The target is a DUF3175 domain-containing protein from Comamonadaceae.

Target sequence: MTDTELTFTTALARVKFPPRCSCLKFVDSMVWFSQTRRGKQLTPAQSKYLASCVIRFQRQINANLVERARKELERLKAAEQGGGGAA

Starting nanobody binder, numbered sequentially along the chain: QVQLVEYGGGSVQAGGYLRLSCVASGSTFSISIAGWYRQAPGKERELVASIYDESDIEYADSVKGRFTISRDNAKNTVYLQMNSLKPEDTAVYYCAAMFYGLRGNVYWGQGTQVTVSS

The two are predicted to dock like this:
Amino acid sequence: MTDTELTFTTALARVKFPPRCSCLKFVDSMVWFSQTRRGKQLTPAQSKYLASCVIRFQRQINANLVERARKELERLKAAEQGGGGAA
Amino acid sequence: QVQLVEYGGGSVQAGGYLRLSCVASGSTFSISIAGWYRQAPGKERELVASIYDESDIEYADSVKGRFTISRDNAKNTVYLQMNSLKPEDTAVYYCAAMFYGLRGNVYWGQGTQVTVSS
Repeated sequence: MTDTELTFTTALARVKFPPRCSCLKFVDSMVWFSQTRRGKQLTPAQSKYLASCVIRFQRQINANLVERARKELERLKAAEQGGGGAA
Repeated sequence: QVQLVEYGGGSVQAGGYLRLSCVASGSTFSISIAGWYRQAPGKERELVASIYDESDIEYADSVKGRFTISRDNAKNTVYLQMNSLKPEDTAVYYCAAMFYGLRGNVYWGQGTQVTVSS
């Protein structure tokens, strides 16, 4: 998990979610991941969804952090399309 | 103040079984995610099993088919049934949990020793 992803996770942990919101379960799993385990990296899909959760709940999150999440999501989408890396 | 306490550790011969319990006290909130981790001397702490709800379960490959995680929400308790124990299962076993009303933190127990001798 990158420092940026940890910052997003920490902000989302303070958000009040509706019951049974898919972001709630995902954010709980990100908090769990950040505290239980061991320098592991998120998948590109997880990183994108994390940034998208910050944007979805922007009314409860610092505007500068929301702007960082918008830029991060665009970066990740662009990396996916420019793609591919070697197998 | 939330506390997790592990019970059921001890010594057993290979092929034996143990059942660990993790009891949450000092909280009225339901567990959201819980898990068991273990650490053998000189090794990093590793996931054994985790559970979100009663159906969203993950096991380490080394314990699949032998260990079963479960939970009793009414008692705020998490269990690990350990069957067909091997010497390689010897470790300190730690319970960890998050709670819906206390989001943002993982709470850890102090650990319980499991020793499996040949």

All structures and binding effects described here are computed predictions, and none has been measured.

## Variant 1: I33V

I33V shortens the binder's Ile33, a CDR1 residue that rests against target Asp28, Ser29 and Trp32. Predicted binding is weaker, so the starting design remains the current lead. Valine keeps only the Trp32 contact, suggesting that isoleucine's extra carbon helps it reach across this helix face.

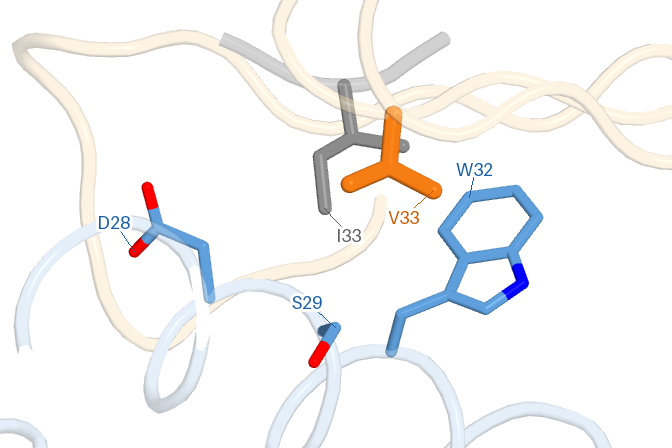
I33V beside target Asp28, Ser29 and Trp32, with the old side chain gray, the new one orange and target residues blue. Throughout, dashed lines are the polar contacts of just the one model drawn; only those that persist from model to model count as bonds in the text.

## Variant 2: D56E/V106G

The binder's Asp56 (CDR2) forms a salt bridge with target Lys25. Its Val106 (CDR3) packs against target Trp32, Gln35 and Thr36 and makes a backbone hydrogen bond to Gln35. D56E/V106G is predicted to be strongly deleterious. No reliable pose emerges. Removing valine's side chain could leave a gap, but the two mutations cannot be judged separately.

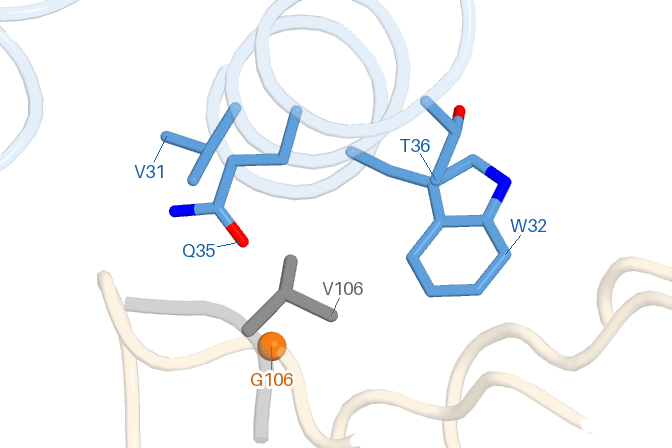
V106G with target Val31, Trp32, Gln35 and Thr36.

## Variant 3: Y52F

Y52F removes the hydroxyl from CDR2's Tyr52, which lies against target Lys25 and hydrogen-bonds to Asp28. The mutation is predicted to be beneficial, and this variant becomes the current lead. Phe52 packs against target Trp32 and Phe33 instead, probably because a ring with no hydroxyl to satisfy can settle among aromatic neighbors. The gain comes despite two lost links: binder Asp56 to target Lys25, and binder Arg103 to the target's Ala13 backbone.

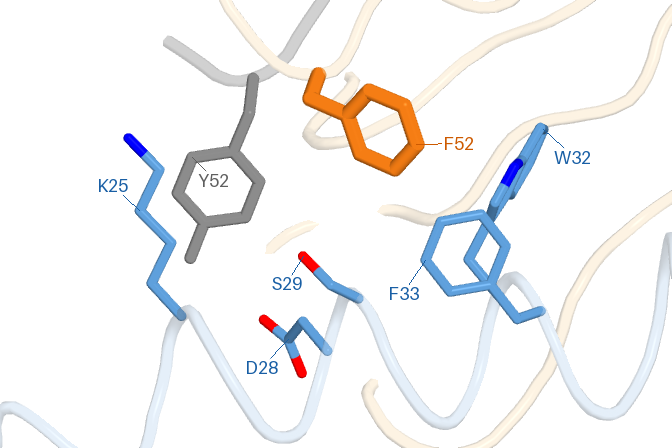
Y52F among target Lys25, Asp28, Ser29, Trp32 and Phe33.

## Variant 4: E54W/N105Y

E54W/N105Y replaces CDR2's Glu54, which has no lasting target contact, and CDR3's Asn105, which grazes target Val31 and Gln35. The pair is predicted to be neutral and is not kept. Trp54 lies against target Lys25 and binder Phe52 reaches target Ser29, while Tyr105 stays peripheral. Binder Asp53 loses its salt bridge to Lys25, which may cancel the added packing.

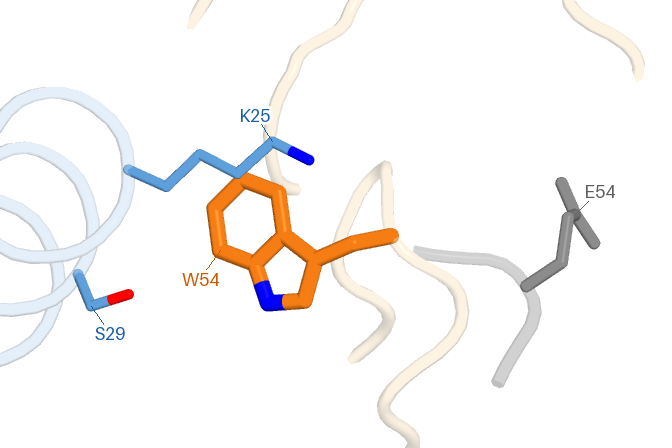
E54W near target Lys25 and Ser29, with the old binder superimposed on the new pose.

## Variant 5: I33L/R103H

Binder Ile33 now touches target Asp28 and Trp32. CDR3's Arg103 forms a salt bridge with Asp28, packs against target Phe17 and Leu24, and hydrogen-bonds to the Val15 backbone. I33L/R103H is computed to be highly unfavorable.

Leu33 touches only Trp32, and binder Phe52 leaves the target's aromatic pair for Lys25. His103 keeps arginine's packing, adds target Val27, and hydrogen-bonds to Asp28 and the Leu12 backbone. A mostly uncharged histidine is probably a poor partner for Asp28, though either mutation could contribute.

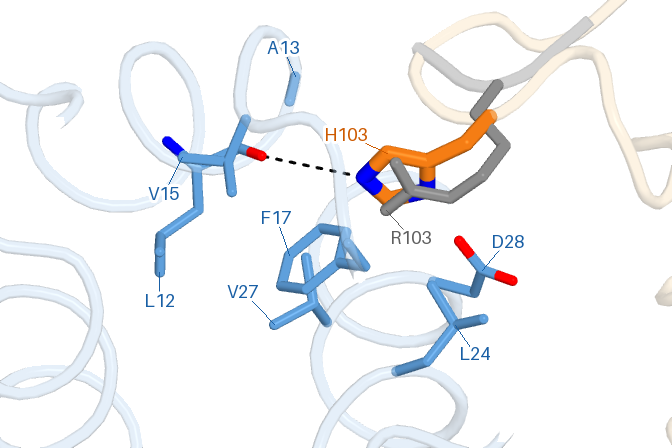
R103H with target Leu12, Ala13, Val15, Phe17, Leu24, Val27 and Asp28.

## Variant 6: M98L/G104E

M98L/G104E alters CDR3, where Met98 contacts target Asp28, Val31 and Trp32, and Gly104 makes only a backbone hydrogen bond to target Gln35. Predicted binding is stronger, and both mutations join Y52F in the current lead.

Leu98 retains Asp28 and Val31. Glu104 preserves the backbone bond, packs against target Ala13 and Arg14, and forms a salt bridge with Arg14. Binder Ser32 also gains a hydrogen bond to Asp28, while binder Leu47 and Arg103 reach target Arg37 and Ala13, respectively. The new charge pair is a plausible reason, but neither mutation is tested alone.

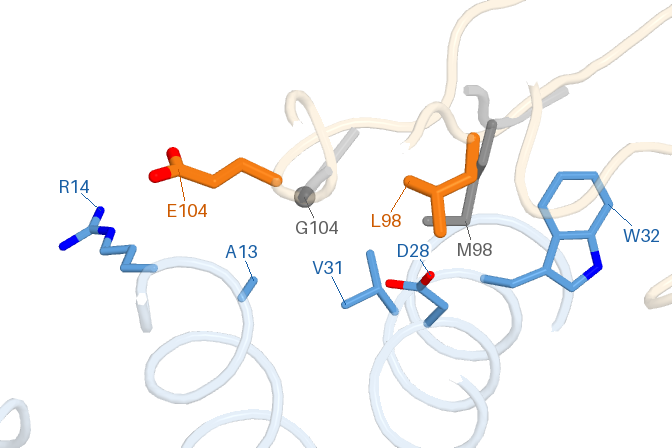
M98L/G104E with target Ala13, Arg14, Asp28, Val31 and Trp32.

## Variant 7: F52Y

F52Y restores the hydroxyl to binder Phe52, which sits against target Ser29, Trp32 and Phe33. The reversion is predicted to destabilize the complex. Tyr52 returns to target Lys25, and binder Arg103 loses target Phe17. This supports the idea that the aromatic patch prefers a fully nonpolar ring.

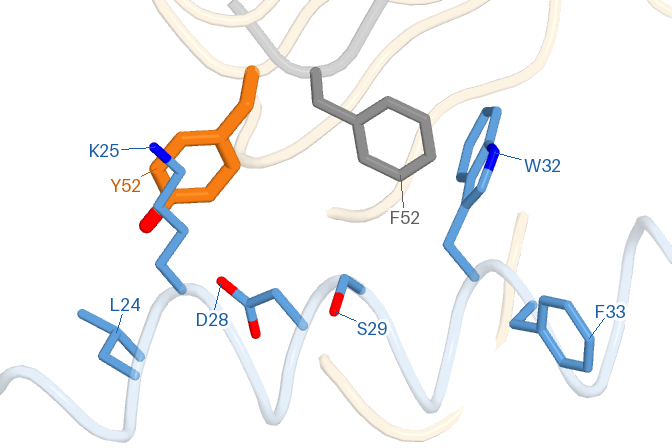
F52Y with target Lys25, Asp28, Ser29, Trp32 and Phe33.

## Variant 8: D53L

CDR2's Asp53 forms a salt bridge with target Lys25. Replacing it through D53L is computed to be unfavorable. Leucine can lie along the lysine but cannot complement its charge. Binder Phe52 also slips off target Trp32 and Phe33, so the bridge may help position the loop.

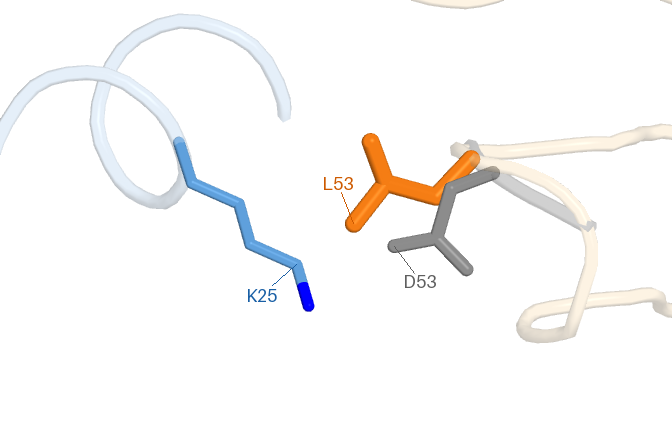
D53L next to target Lys25.

## Variant 9: L98R

L98R puts a positive charge in place of binder Leu98, which contacts target Asp28 and Val31. Predicted binding is much weaker. Arg98 forms a salt bridge with Asp28 and touches target Trp32, but loses Val31, and binder Ser32 no longer bonds to Asp28. Burying a second arginine by an aspartate already paired with binder Arg103 may cost more than it returns.

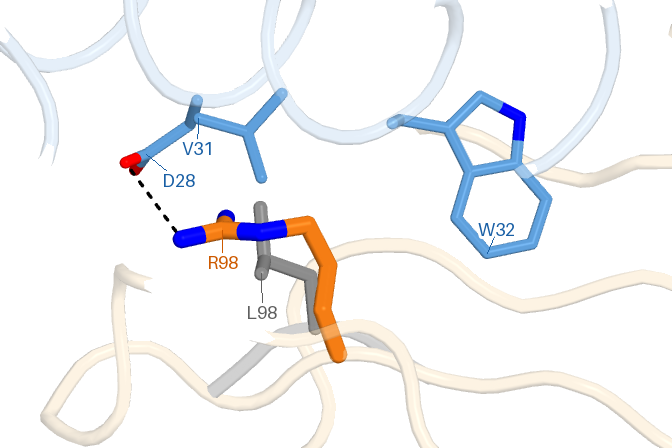
L98R with target Asp28, Val31 and Trp32.

## Variant 10: I33P/V106I

I33P/V106I changes binder Ile33, against target Asp28 and Trp32, and binder Val106, against target Trp32, Gln35 and Thr36. Together they are predicted to destabilize the complex greatly. Pro33 keeps both contacts, but Ile106 loses Thr36. Framework Trp108 loses Thr36 too, and Tyr37 no longer hydrogen-bonds to it. Extra bulk at 106 may displace the helix end, although proline could also strain the binder's backbone.

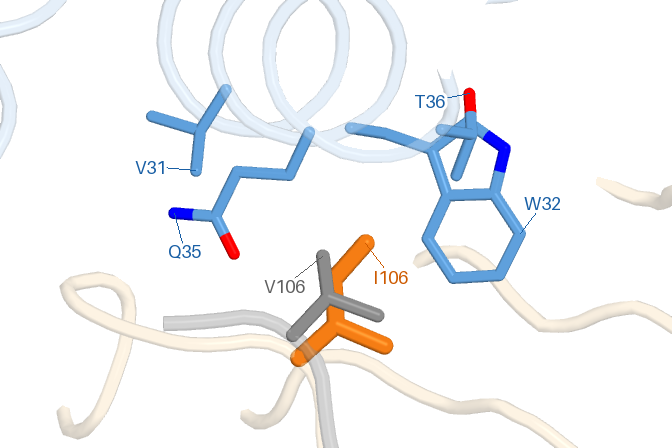
V106I with target Val31, Trp32, Gln35 and Thr36.

## Variant 11: R103K

In the current lead, Arg103 packs against target Ala13 and Phe17 and pairs with Asp28. R103K is predicted to be deleterious. Lysine retains the salt bridge but neither packing contact, and binder Phe52 loses target Trp32. Charge alone seems insufficient, with arginine's broad, flat tip supplying useful surface.

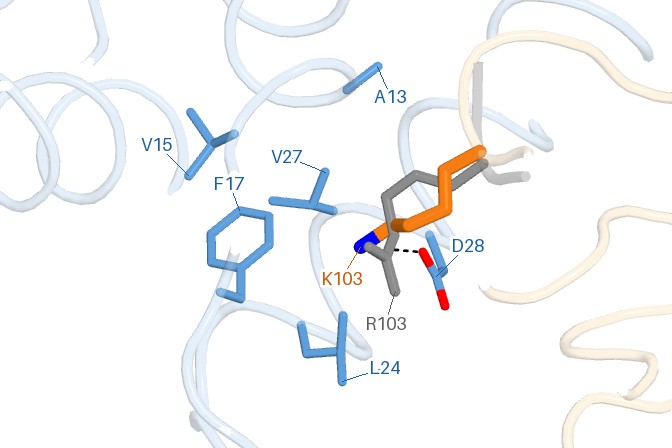
R103K near target Ala13, Phe17 and Asp28.

## Variant 12: I33L

On its own, I33L moves the branch point of binder Ile33, which touches target Asp28 and Trp32. Predicted binding is weaker. Like valine, leucine holds only Trp32, and binder Phe52 shifts from target Trp32 and Phe33 to Lys25. Shape evidently matters here as well as hydrophobicity.

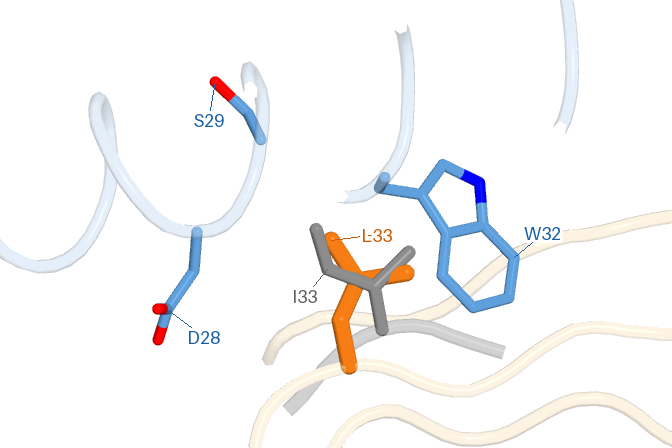
I33L beside target Asp28, Ser29 and Trp32.

## Variant 13: F52Y/D56N

Binder Phe52 contacts target Ser29, Trp32 and Phe33, whereas Asp56 now has no persistent partner. F52Y/D56N is computed to be unfavorable. Tyr52 again moves to target Lys25, which Asn56 only brushes. The result resembles F52Y alone, so the hydroxyl is the likelier cause.

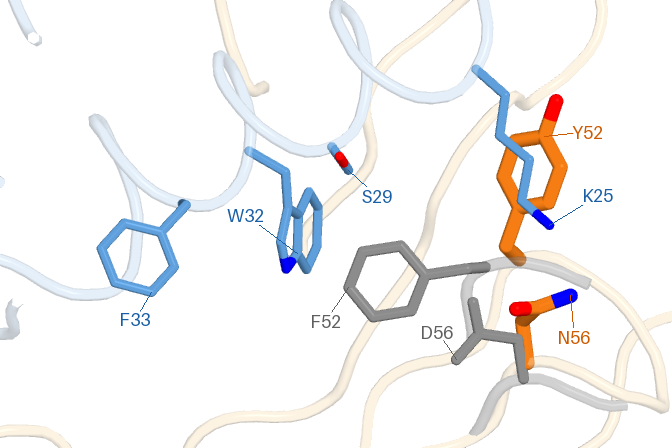
F52Y/D56N with target Lys25, Ser29, Trp32 and Phe33.

## Variant 14: A34S/L98T

A34S/L98T makes two binder positions more polar: CDR1's Ala34, which skims target Trp32, and Leu98, which rests on target Asp28 and Val31. The pair is predicted to be strongly deleterious. Both new residues merely graze Trp32. Threonine is probably too short to replace leucine's packing, though serine may share responsibility.

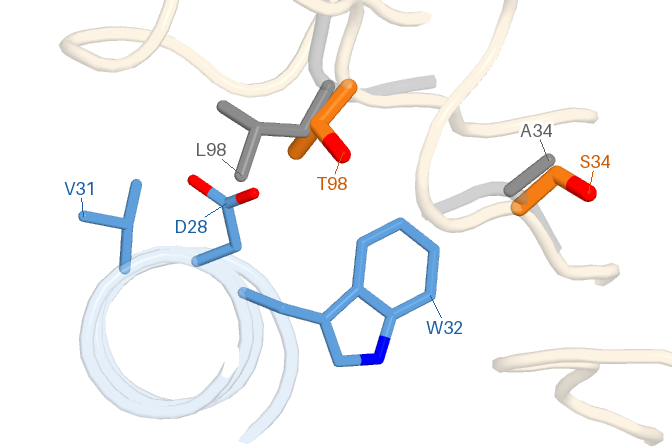
A34S/L98T with target Asp28, Val31 and Trp32.

## Variant 15: D56W/R103K

D56W/R103K replaces the binder's unengaged Asp56 along with Arg103, the partner of target Ala13, Phe17 and Asp28. The combination is predicted to destabilize the complex. Trp56 hardly reaches target Ser29, Lys103 again keeps only its salt bridge, and binder Phe52 loses target Trp32 and Phe33. Tryptophan apparently does not make up for the missing arginine.

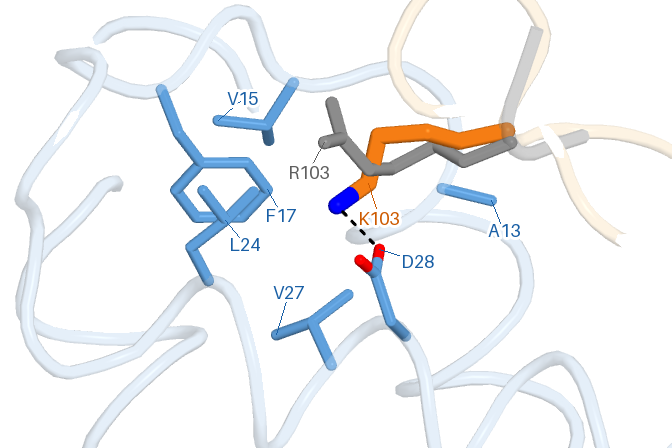
R103K near target Ala13, Phe17 and Asp28.

## Variant 16: A34S/E104G

Binder Ala34 lightly touches target Trp32, while Glu104 packs against target Ala13 and Arg14, pairs with Arg14's charge and bonds to Gln35 through its backbone. With A34S/E104G, predicted binding is weaker. Ser34 stays marginal, Gly104 keeps only the backbone bond, and binder Arg103 loses Ala13. This fits a useful role for glutamate, although serine's effect is not separated out.

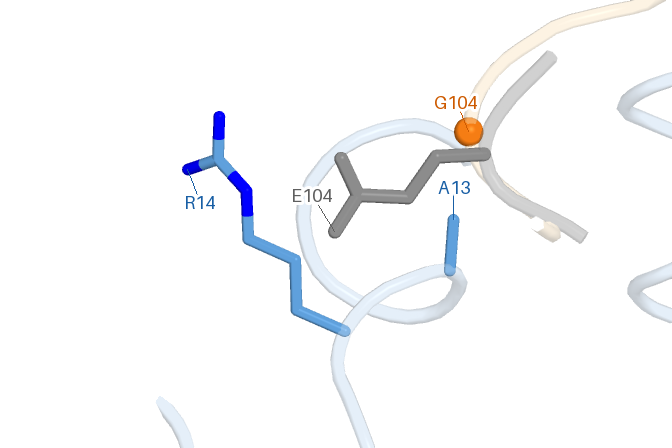
E104G near target Ala13 and Arg14.

## Variant 17: V106I

V106I alone adds one carbon to binder Val106, which sits against target Trp32, Gln35 and Thr36. It is computed to be very unfavorable. Ile106 keeps Trp32 and Gln35, including the backbone bond, but loses Thr36. Binder Leu47 and Phe52 also lose target Arg37 and Phe33, respectively. The site appears too tight for isoleucine, which could account for the I33P/V106I result without any effect of proline.

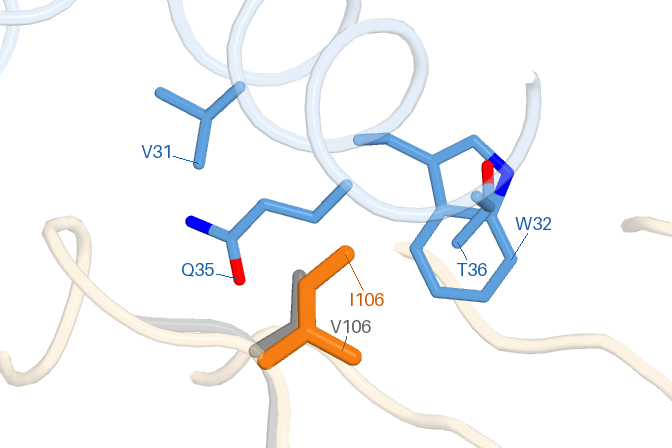
V106I with target Val31, Trp32, Gln35 and Thr36.

## Variant 18: G35S

G35S adds a small side chain to CDR1's Gly35, which just meets target Trp32. Predicted binding is far weaker. Ser35 and binder Leu98 now pack against Trp32, but framework Tyr37 loses target Thr36 entirely and Leu47 loses target Arg37. Serine probably occupies room the tryptophan needs, pushing the helix off the framework.

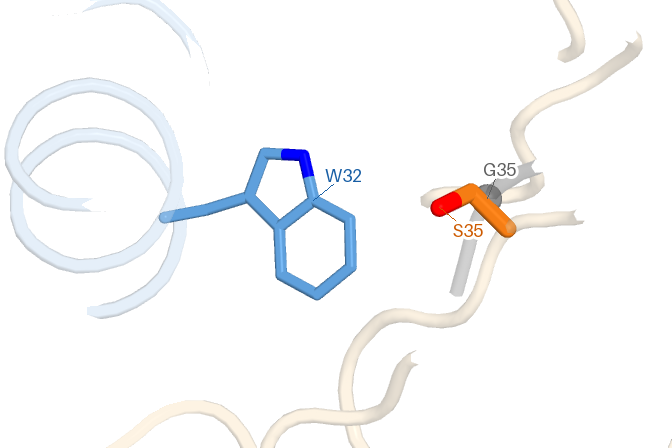
G35S against target Trp32.

## Variant 19: G35F

G35F places a large ring at the same binder glycine, barely in contact with target Trp32. The mutation is predicted to be severely deleterious. No dependable pose is found, consistent with a position that has no space for a side chain.

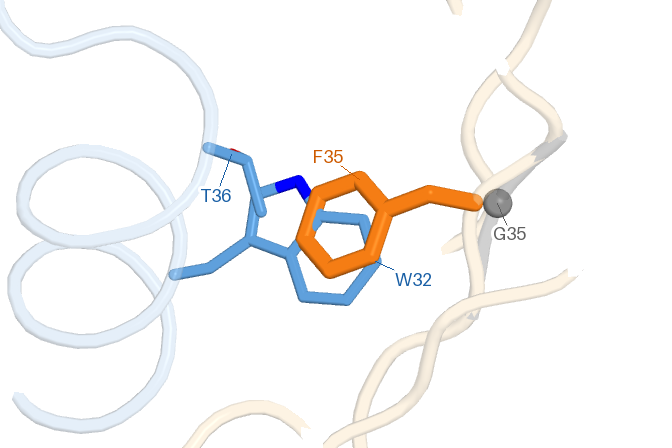
G35F near target Trp32 and Thr36, with the variant superimposed on the earlier design's pose.

## Final design

The best design is variant 6, carrying Y52F/M98L/G104E. Its predicted binding is much stronger than that of the starting design, and its interface is modelled with moderate confidence.

Final sequence: QVQLVEYGGGSVQAGGYLRLSCVASGSTFSISIAGWYRQAPGKERELVASIFDESDIEYADSVKGRFTISRDNAKNTVYLQMNSLKPEDTAVYYCAALFYGLRENVYWGQGTQVTVSS

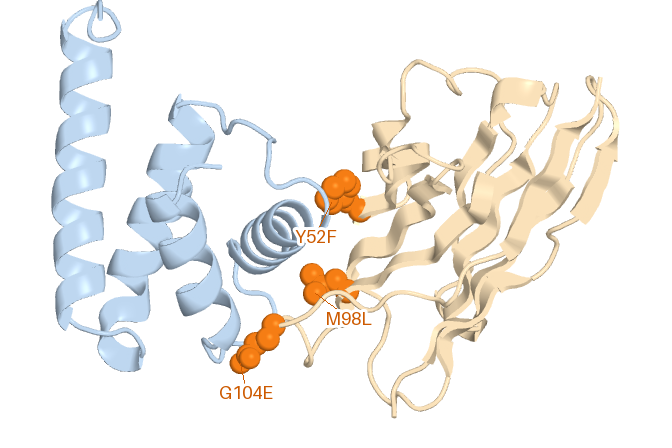
The final complex, with the target pale blue, the binder pale orange and side chains that differ from the start as orange spheres.

## What the target wants

The predictions favor a close nonpolar fit along the target helix bearing Trp32. On the binder, that means isoleucine at 33, phenylalanine at 52 to reach target Trp32 and Phe33, a long hydrophobic residue such as leucine at 98, valine at 106 and glycine at 35. Framework Tyr37 and Trp108, which are never mutated, support the helix end at target Thr36.

Around this core, the predictions favor complementary charges: binder Asp53 for target Lys25, Arg103 for Asp28, and probably Glu104 for Arg14. Arginine at 103 also supplies packing that lysine lacks. Binder Glu58 pairs with target Arg37 in the model, though its contribution is untested.

The changes to avoid are added bulk at binder positions 35 and 106, a hydroxyl at 52, valine or leucine at 33, loss of the charge at 53, and arginine or probably a short polar residue at 98. Large aromatics at 54, 56 and 105, tried only in pairs of mutations, show no predicted benefit.